The target was a biotin attachment protein, possibly a single domain of it: MAEYTVVLPQYGMGMQDGEIVRWLKQPGDVVNEGDTLVEVEAAKTTVEVPSPVSGTLTRIVAEVGETIDVRAPIAIIETA

The starting nanobody, numbered sequentially along its chain, was: QVQLVESGGGLVQAGGSLRLSCAASGYTSGLFGMGWFRQAPGKEREGVAAMILATDQPLYADSVKGRFTISRDKGKNTVYLQMDSLKPEDTATYYCAASLLLADEDGGYHWGQGTQVTVSS

Backbone model:
Amino acid sequence: MAEYTVVLPQYGMGMQDGEIVRWLKQPGDVVNEGDTLVEVEAAKTTVEVPSPVSGTLTRIVAEVGETIDVRAPIAIIETA
Amino acid sequence: QVQLVESGGGLVQAGGSLRLSCAASGYTSGLFGMGWFRQAPGKEREGVAAMILATDQPLYADSVKGRFTISRDKGKNTVYLQMDSLKPEDTATYYCAASLLLADEDGGYHWGQGTQVTVSS
């Protein structure tokens, strides 16, 4: 069993943080690599953040409406 | 470790063109985006262009819109920056950058060693 911490990726010019717009998955959900987990808004752009691994989304660290620093944790995924 | 290899820099006259390339290799799990930053002597490193790899969505700094175009090879972790209508103020070291989704990869951008672009008047 491995635990993976998903972080808010940096993608915008001068981006320092982003806002969680909505989660498309919930704790307990099985996710496949590439499945969209969450929509984030930063640098006046909304992007979909995919799961980097297949597994179970066990925890949402960053809630809808929160502003999160780049590289800060947003979710935990556990694999078998 | 993700590894980034840039190429394509050089000396060019104002109004000319260059094409930079960057290939990501090694451990690329969780690769979210790739792009370029640049740094001129005495200035802060600034973003130039980036691409979100899942959607091929390009992002540009205002100073390069209409002159620079970011693109990628489908199915590969290689991006290109076509730089047209170059100006002396574009002179800088250009760094390829990769954005990753997993904390275990030292979060934030991973950087290449840089390639020099010099635009003479």

All structures and effects described here were computed, and none has been confirmed by experiment.

Trial 1 made L100F and L102I in the nanobody's CDR3. Leu100 had grazed target Val7 and Pro9, while Leu102 had rested against target Tyr4 and Pro52. The predicted effect on binding was favorable, and both mutations were kept. The new residues met the same partners, so the contacts did not explain the gain.

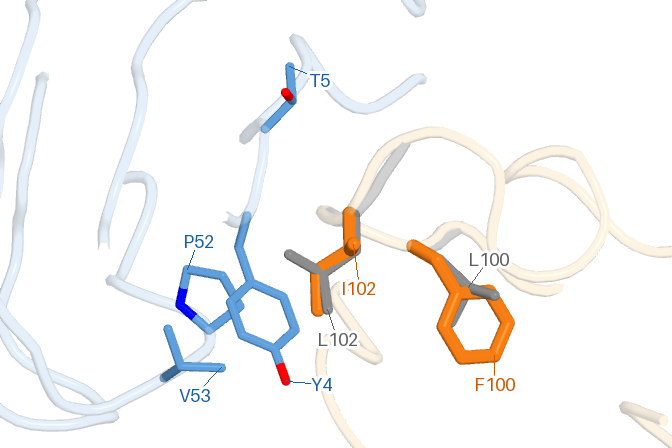
L100F and L102I near target Tyr4, Thr5, Pro52 and Val53, with old side chains gray, new ones orange and target residues blue. Dashes in these pictures mark polar contacts in a single prediction; some don't hold up in repeat predictions, and the text doesn't count them.

Trial 2 combined A50S in CDR2 with S99R and G108K in CDR3. Ala50 had brushed target Tyr11 and Met13, Ser99 had hydrogen-bonded to the target's Gln10 backbone, and Gly108 had skirted target Arg71. Predicted binding was far weaker than for the best design so far. No reliable pose emerged, although two added positive charges near Arg71 may have been repelled.

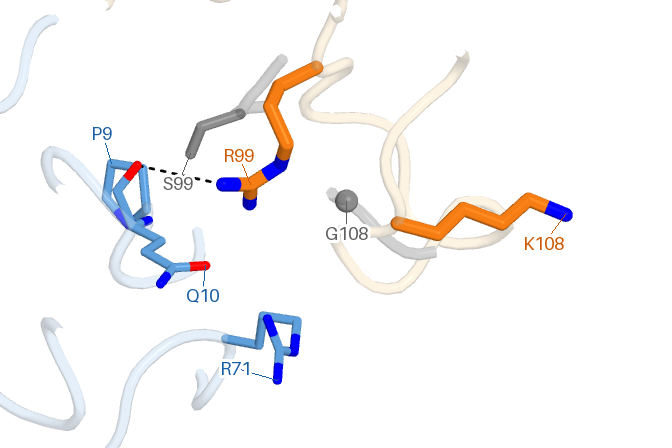
S99R and G108K with target Pro9, Gln10 and Arg71.

Trial 3 introduced L101F, I102T and G107E in CDR3. Leu101 had paired its backbone with target Val7 and packed against Pro9, Pro50 and Pro52. Ile102 had contacted target Tyr4 and Pro52, and Gly107 had grazed Arg71. Predicted binding fell sharply. Phe101 still met the prolines, but Thr102 made little contact, and the backbone bonds from binder positions 101 and 103 to target Val7 and Thr5 disappeared. The loop had probably slipped off this target strand.

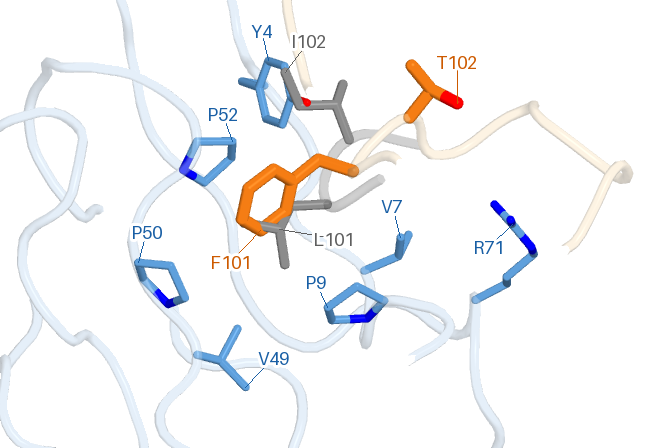
L101F and I102T among target Tyr4, Val7, Pro9, Pro50 and Pro52.

Trial 4 tested A50F, S99Q and I102Y, replacing residues that had grazed target Tyr11, bonded to the Gln10 backbone and packed on Tyr4 and Pro52, respectively. The set was predicted to strengthen binding and was carried forward. Phe50 lay against target Tyr11, while Gln99 kept the Gln10 bond, packed on Pro9 and hydrogen-bonded to Arg71. Tyr102 extended to target Val53 and bonded to the Pro52 backbone, as did the binder's Ser29. Larger side chains apparently filled unused space, though their separate contributions were unresolved.

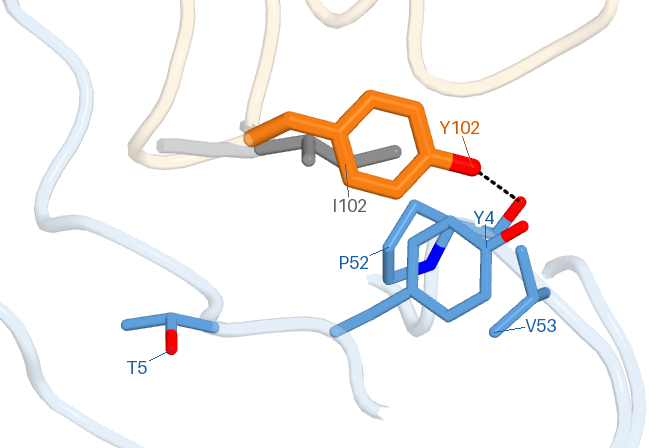
I102Y beside target Tyr4, Thr5, Pro52 and Val53.

Trial 5 paired L101G, at the leucine touching three target prolines, with Y109M, at a CDR3 tyrosine that had packed against and bonded to target Gln10. The predicted effect was neutral, and neither was kept. Gly101 lost the proline contacts but preserved the backbone bond to target Val7, and Met109 still touched Gln10. A new backbone bond between binder Gly30 and target Pro52 may have offset the losses.

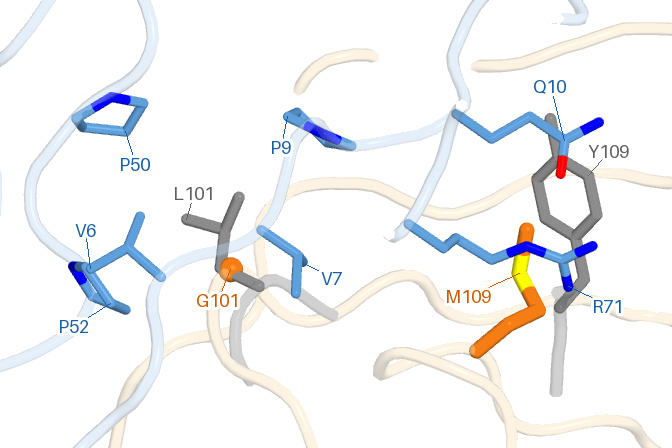
L101G and Y109M with target Val7, Pro9, Gln10, Pro50 and Pro52.

Trial 6 made G30S in CDR1 and F50M and L59A in CDR2. Gly30 had grazed target Pro52, Phe50 and Leu59 had both leaned on target Tyr11, and Leu59 had also met Thr45. Modelled binding was weaker than for the best design so far. Ser30 bonded to the target's Pro52 backbone while binder Ser29 let go. Met50 shifted to target Met13 and Ala59 made only faint contact, so the thinner cover on Tyr11 was a likely cost.

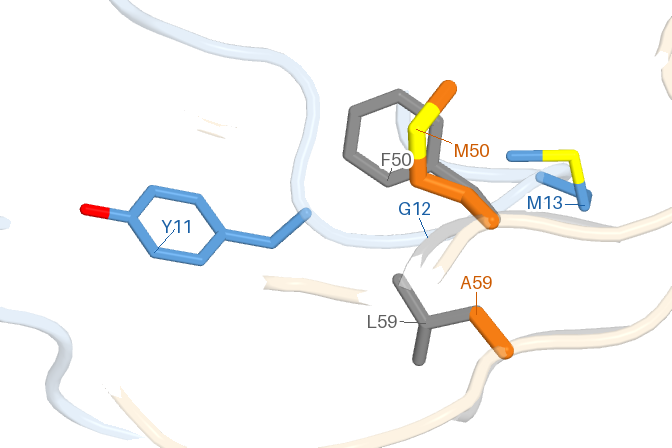
L59A and F50M near target Tyr11, Gly12 and Met13, with the old binder laid onto the new pose.

Trial 7 combined G30L, F50Y and Y102I. Gly30 had lain near target Pro52, Phe50 against Tyr11, and Tyr102 across Tyr4, Pro52 and Val53. Predicted binding dropped steeply. Leu30 packed on target Pro52 and Tyr50 stayed on Tyr11, but Ile102 no longer reached Val53. Binder positions 29 and 102 both lost their bonds to the target's Pro52 backbone, which plausibly outweighed the added packing.

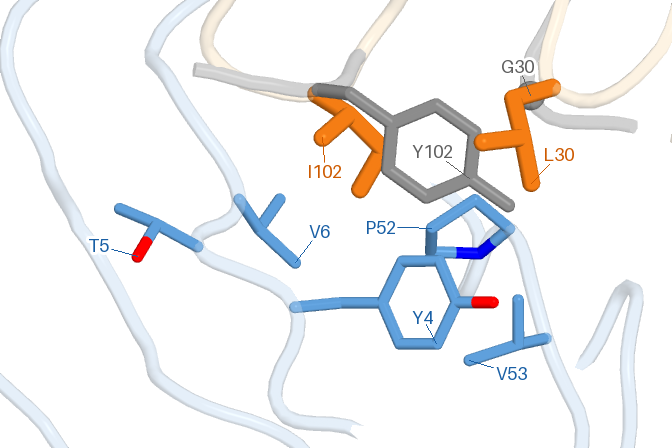
Y102I and G30L with target Tyr4, Pro52 and Val53.

Trial 8 introduced Q99D, F100L and L101T. Gln99 had engaged target Pro9, Gln10 and Arg71, the Phe100 backbone had bonded to Arg71, and Leu101 had sat among the target prolines. These mutations were predicted to weaken binding greatly. Asp99 formed a salt bridge with target Arg71 but packed less widely, Leu100 kept the backbone bond, and Thr101 left target Pro9 and Pro52. The charge pair apparently could not make up for the other changes.

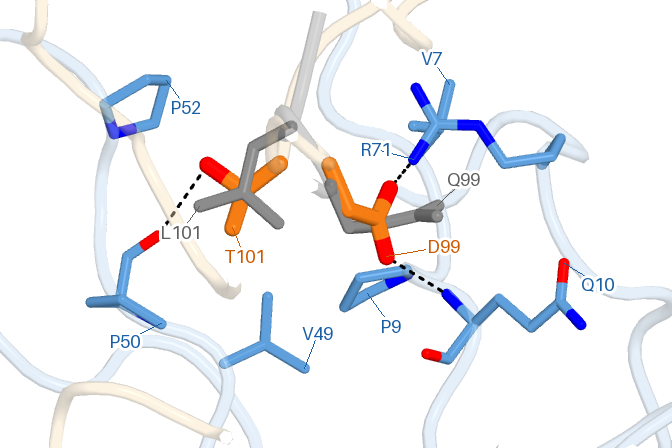
L101T and Q99D near target Pro9, Gln10, Pro50, Pro52 and Arg71.

Trial 9 tested L59K and F100R. Leu59 had touched target Tyr11 and Thr45, and Phe100 had held Arg71 through its backbone. The predicted effect was strongly unfavorable. Lys59 only skimmed target Tyr11, and binder Ser29 lost its bond to target Pro52. Arg100 kept the backbone bond but placed a positive charge near target Arg71, a possible source of repulsion.

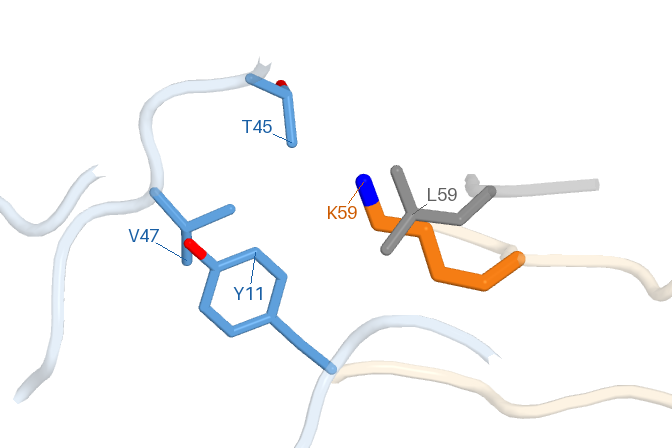
L59K with target Tyr11, Thr45 and Val47.

Trial 10 made F50V, L101Y and, in CDR3, E105I. Phe50 had covered target Tyr11, Leu101 had contacted Val7 and the prolines, and Glu105 had lain at the edge of Arg71. Expected binding was far below that of the best design so far, and no dependable pose was found. As in trial 3, a ring at binder position 101 may have been too bulky, although it was never tested alone.

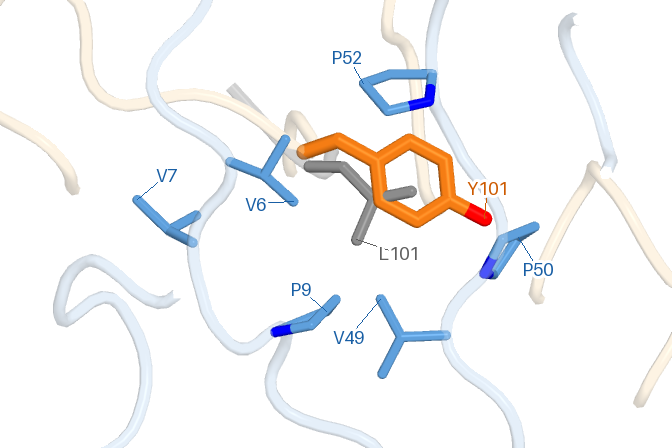
L101Y with target Val7, Pro9, Pro50 and Pro52.

Trial 11 combined G30W with I52Y and A54V in CDR2. Gly30 had brushed target Pro52, Ile52 had packed on Tyr11 and Val47, and Ala54 had rested on Pro50. Predicted binding went down markedly. Trp30 spread over target Tyr4, Val6, Pro52 and Val53, Tyr52 bonded to the Gly12 backbone, and Val54 stayed on Pro50. However, binder Ser29 and Phe50 lost hold of target Pro52 and Tyr11, suggesting that the added bulk displaced existing contacts.

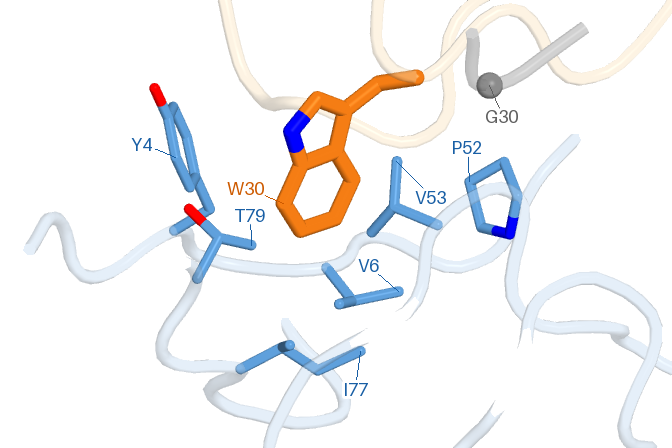
G30W near target Tyr4, Val6, Pro52 and Val53.

Trial 12 paired F32Y in CDR1 with L59K. Phe32 had packed against target Pro9, Tyr11 and Pro50, and Leu59 against Tyr11 and Thr45. The pair was predicted to leave binding about unchanged and was not retained. Tyr32 kept only target Pro9, and binder Phe50 left target Tyr11. Binder Lys59 and Gln57 both hydrogen-bonded to that tyrosine, so polar contacts seemed to substitute for lost packing.

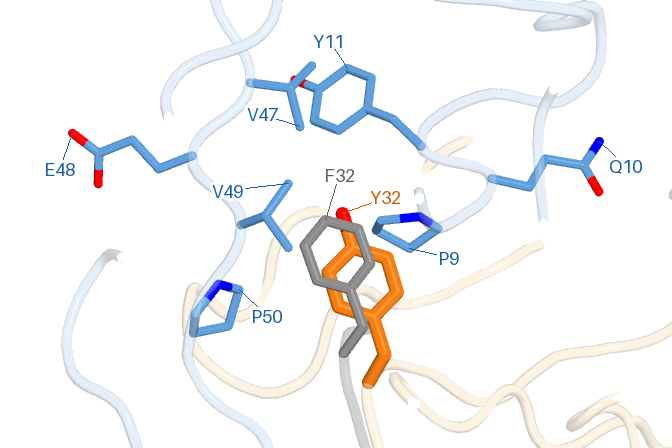
F32Y with target Pro9, Tyr11 and Pro50.

Trial 13 introduced A54D, L59K and F100L, where the old residues had met target Pro50, Tyr11 and Arg71, respectively. The modelled effect was highly unfavorable, and the pose was too uncertain to interpret. Lys59 had been tolerated in trial 12, which pointed toward a charge against the target's nonpolar Pro50, the loss of the binder's Phe100 ring, or both.

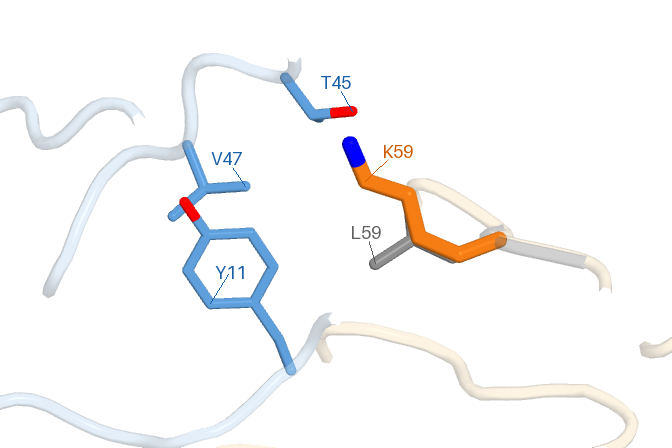
L59K near target Tyr11, Thr45 and Val47, with the variant laid onto the earlier design's pose.

Trial 14 tested G30S, F32I and Y102S. Gly30 had bordered target Pro52, Phe32 had contacted Pro9, Tyr11 and Pro50, and Tyr102 had spanned Tyr4, Pro52 and Val53. Predicted binding was much weaker than for the best design so far. No credible pose was obtained, but removing two aromatic rings probably stripped away much of the packing surface.

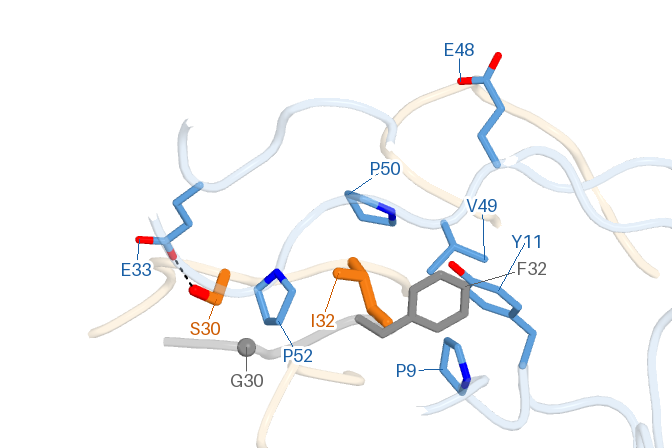
F32I and G30S with target Pro9, Tyr11, Pro50 and Pro52.

Trial 15 made S29V in CDR1 together with F100R. Ser29 had bonded to the target's Pro52 backbone, and the Phe100 backbone to Arg71. Computed binding decreased. Val29, lacking a hydroxyl, could not form the serine's bond, and binder Tyr102 also lost its bond to target Pro52. Arg100 kept its backbone contact, but its charge may have shared responsibility.

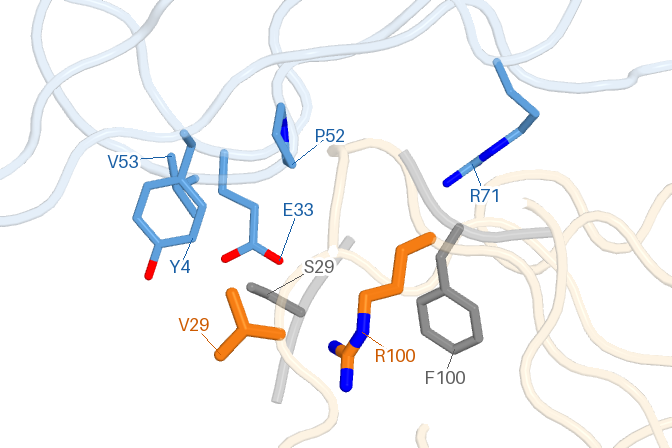
S29V and F100R near target Tyr4, Pro52, Val53 and Arg71.

Trial 16 combined Q57H and L59I in CDR2 with Y102L. Gln57 had grazed target Thr45 through Val47, Leu59 had touched Tyr11 and Thr45, and Tyr102 had bonded to Pro52 and Arg71. The set was predicted to weaken binding. His57 remained peripheral, and Ile59 packed on target Tyr11 and Met13. Leu102 kept target Tyr4 and Pro52 but lost Val53 and both hydrogen bonds, again suggesting that tyrosine suited this site better.

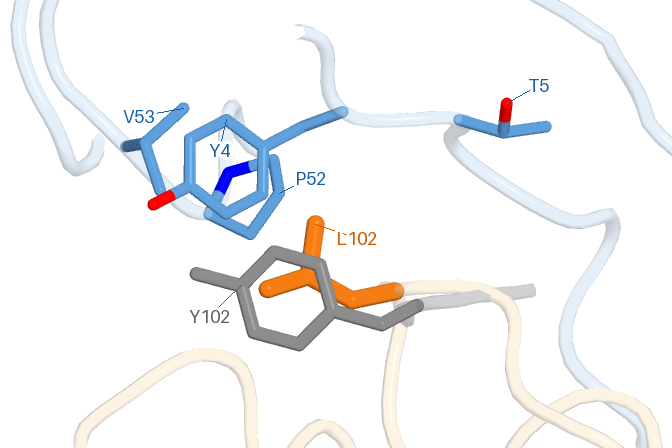
Y102L with target Tyr4, Thr5, Pro52 and Val53.

Trial 17 paired A54S, at the alanine on target Pro50, with F100R, at the residue whose backbone bound target Arg71. The predicted effect was very unfavorable. Both contacts survived, but binder Gln99 stopped packing on target Arg71 and binder Ser29 released target Pro52. Every variant lacking Phe100 since trial 1 had fared worse, leucine included, so the ring may have helped shape CDR3 independently of charge.

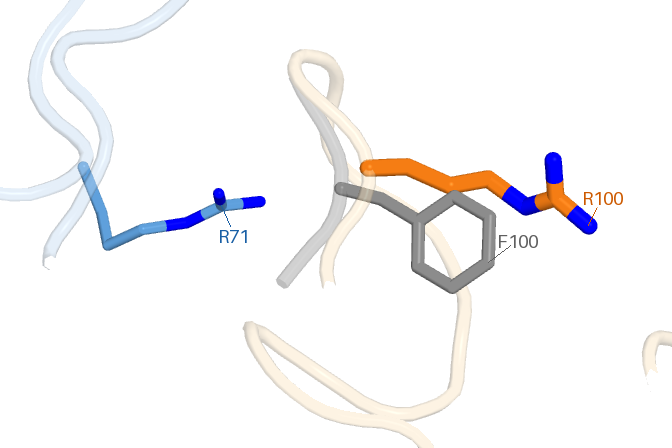
F100R beside target Arg71.

Trial 18 introduced G30Q, A54S and Y109S. Gly30 had skimmed target Pro52, Ala54 had packed on Pro50, and Tyr109 had held Gln10. Modelled binding lay well below that of the best design so far. Gln30 added no contact, Ser54 stayed on target Pro50, and binder Tyr102 lost its bond to target Pro52. Unlike the methionine in trial 5, Ser109 appeared too short to reach target Gln10.

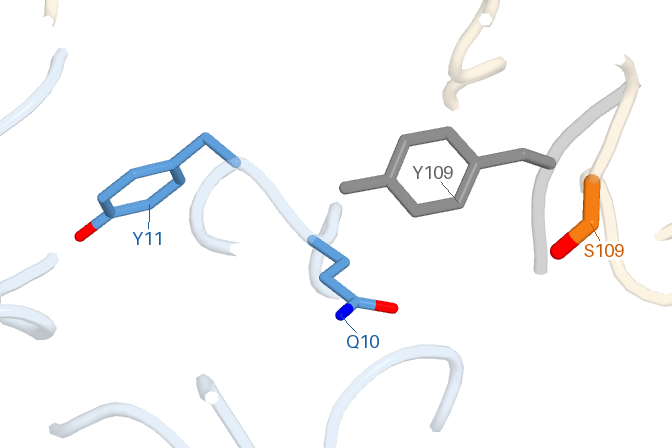
Y109S with target Gln10 and Tyr11.

Trial 19 made F32Y, G33T and L59K. Phe32 had touched target Pro9, Tyr11 and Pro50, Gly33 in CDR1 had made no consistent contact, and Leu59 had met Tyr11 and Thr45. Predicted binding rose, and all three were kept. Tyr32 packed on target Pro9, while binder Lys59 packed on target Tyr11 and Gln57 bonded to it. Only G33T distinguished this variant from trial 12, isolating it as the source of the gain. Thr33 merely grazed target Gln10, so it probably acted indirectly, perhaps by positioning binder Phe50, which now covered target Tyr11, Gly12 and Met13.

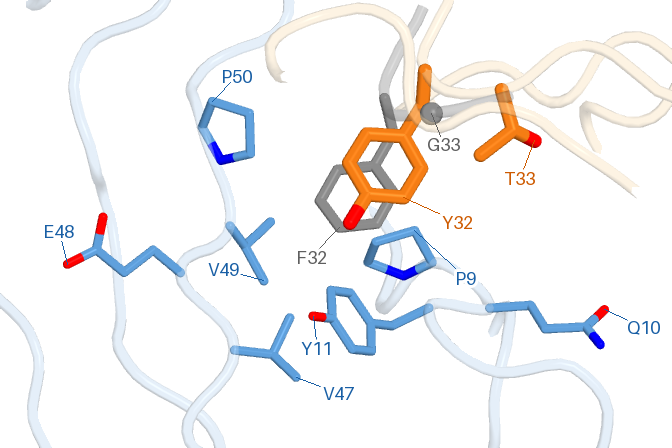
F32Y and G33T near target Pro9, Gln10, Tyr11 and Pro50.

The trial 19 design was the best overall and was predicted to bind far better than the starting nanobody, with a confidently modelled interface. It carried F32Y, G33T, A50F, L59K, S99Q, L100F and L102Y: QVQLVESGGGLVQAGGSLRLSCAASGYTSGLYTMGWFRQAPGKEREGVAFMILATDQPKYADSVKGRFTISRDKGKNTVYLQMDSLKPEDTATYYCAAQFLYADEDGGYHWGQGTQVTVSS

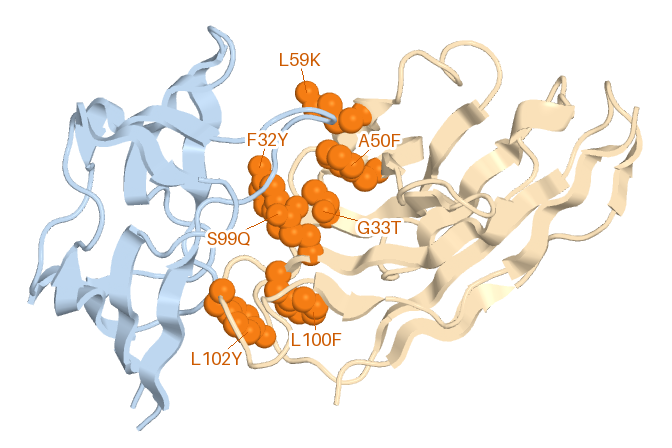
The whole final complex, with the target pale blue, the binder pale orange and side chains that differ from the start as orange spheres.

The predictions favored a binder that paired the backbone of positions 101 and 103 with target Val7 and Thr5, and placed Tyr102 against target Tyr4 and Pro52. Binder Ser29 and Gly30 supplied hydrogen bonds to the target's Pro52 backbone. Along the target loop from Pro9 to Met13, the preferred binder residues were an aromatic at 32, phenylalanine at 50 with threonine at 33, and Ile52, Gln57 and Lys59 around target Tyr11. Target Gln10 and Arg71 were best served by neutral hydrogen-bonding groups: binder Gln99, Tyr109 and the CDR3 backbone. Phenylalanine was favored at binder position 100 and leucine at 101, although glycine there was tolerated in one combination.

The predictions disfavored variants with added positive charge near target Arg71, a ring at binder position 101, a smaller residue in place of Tyr102, or any of the replacements tried for Gly30 and Ala54. These changes always came with others, so each remained a tentative warning. Extra packing or a new salt bridge did not rescue predicted binding in variants that lost established contacts such as the hydrogen bond from binder Ser29.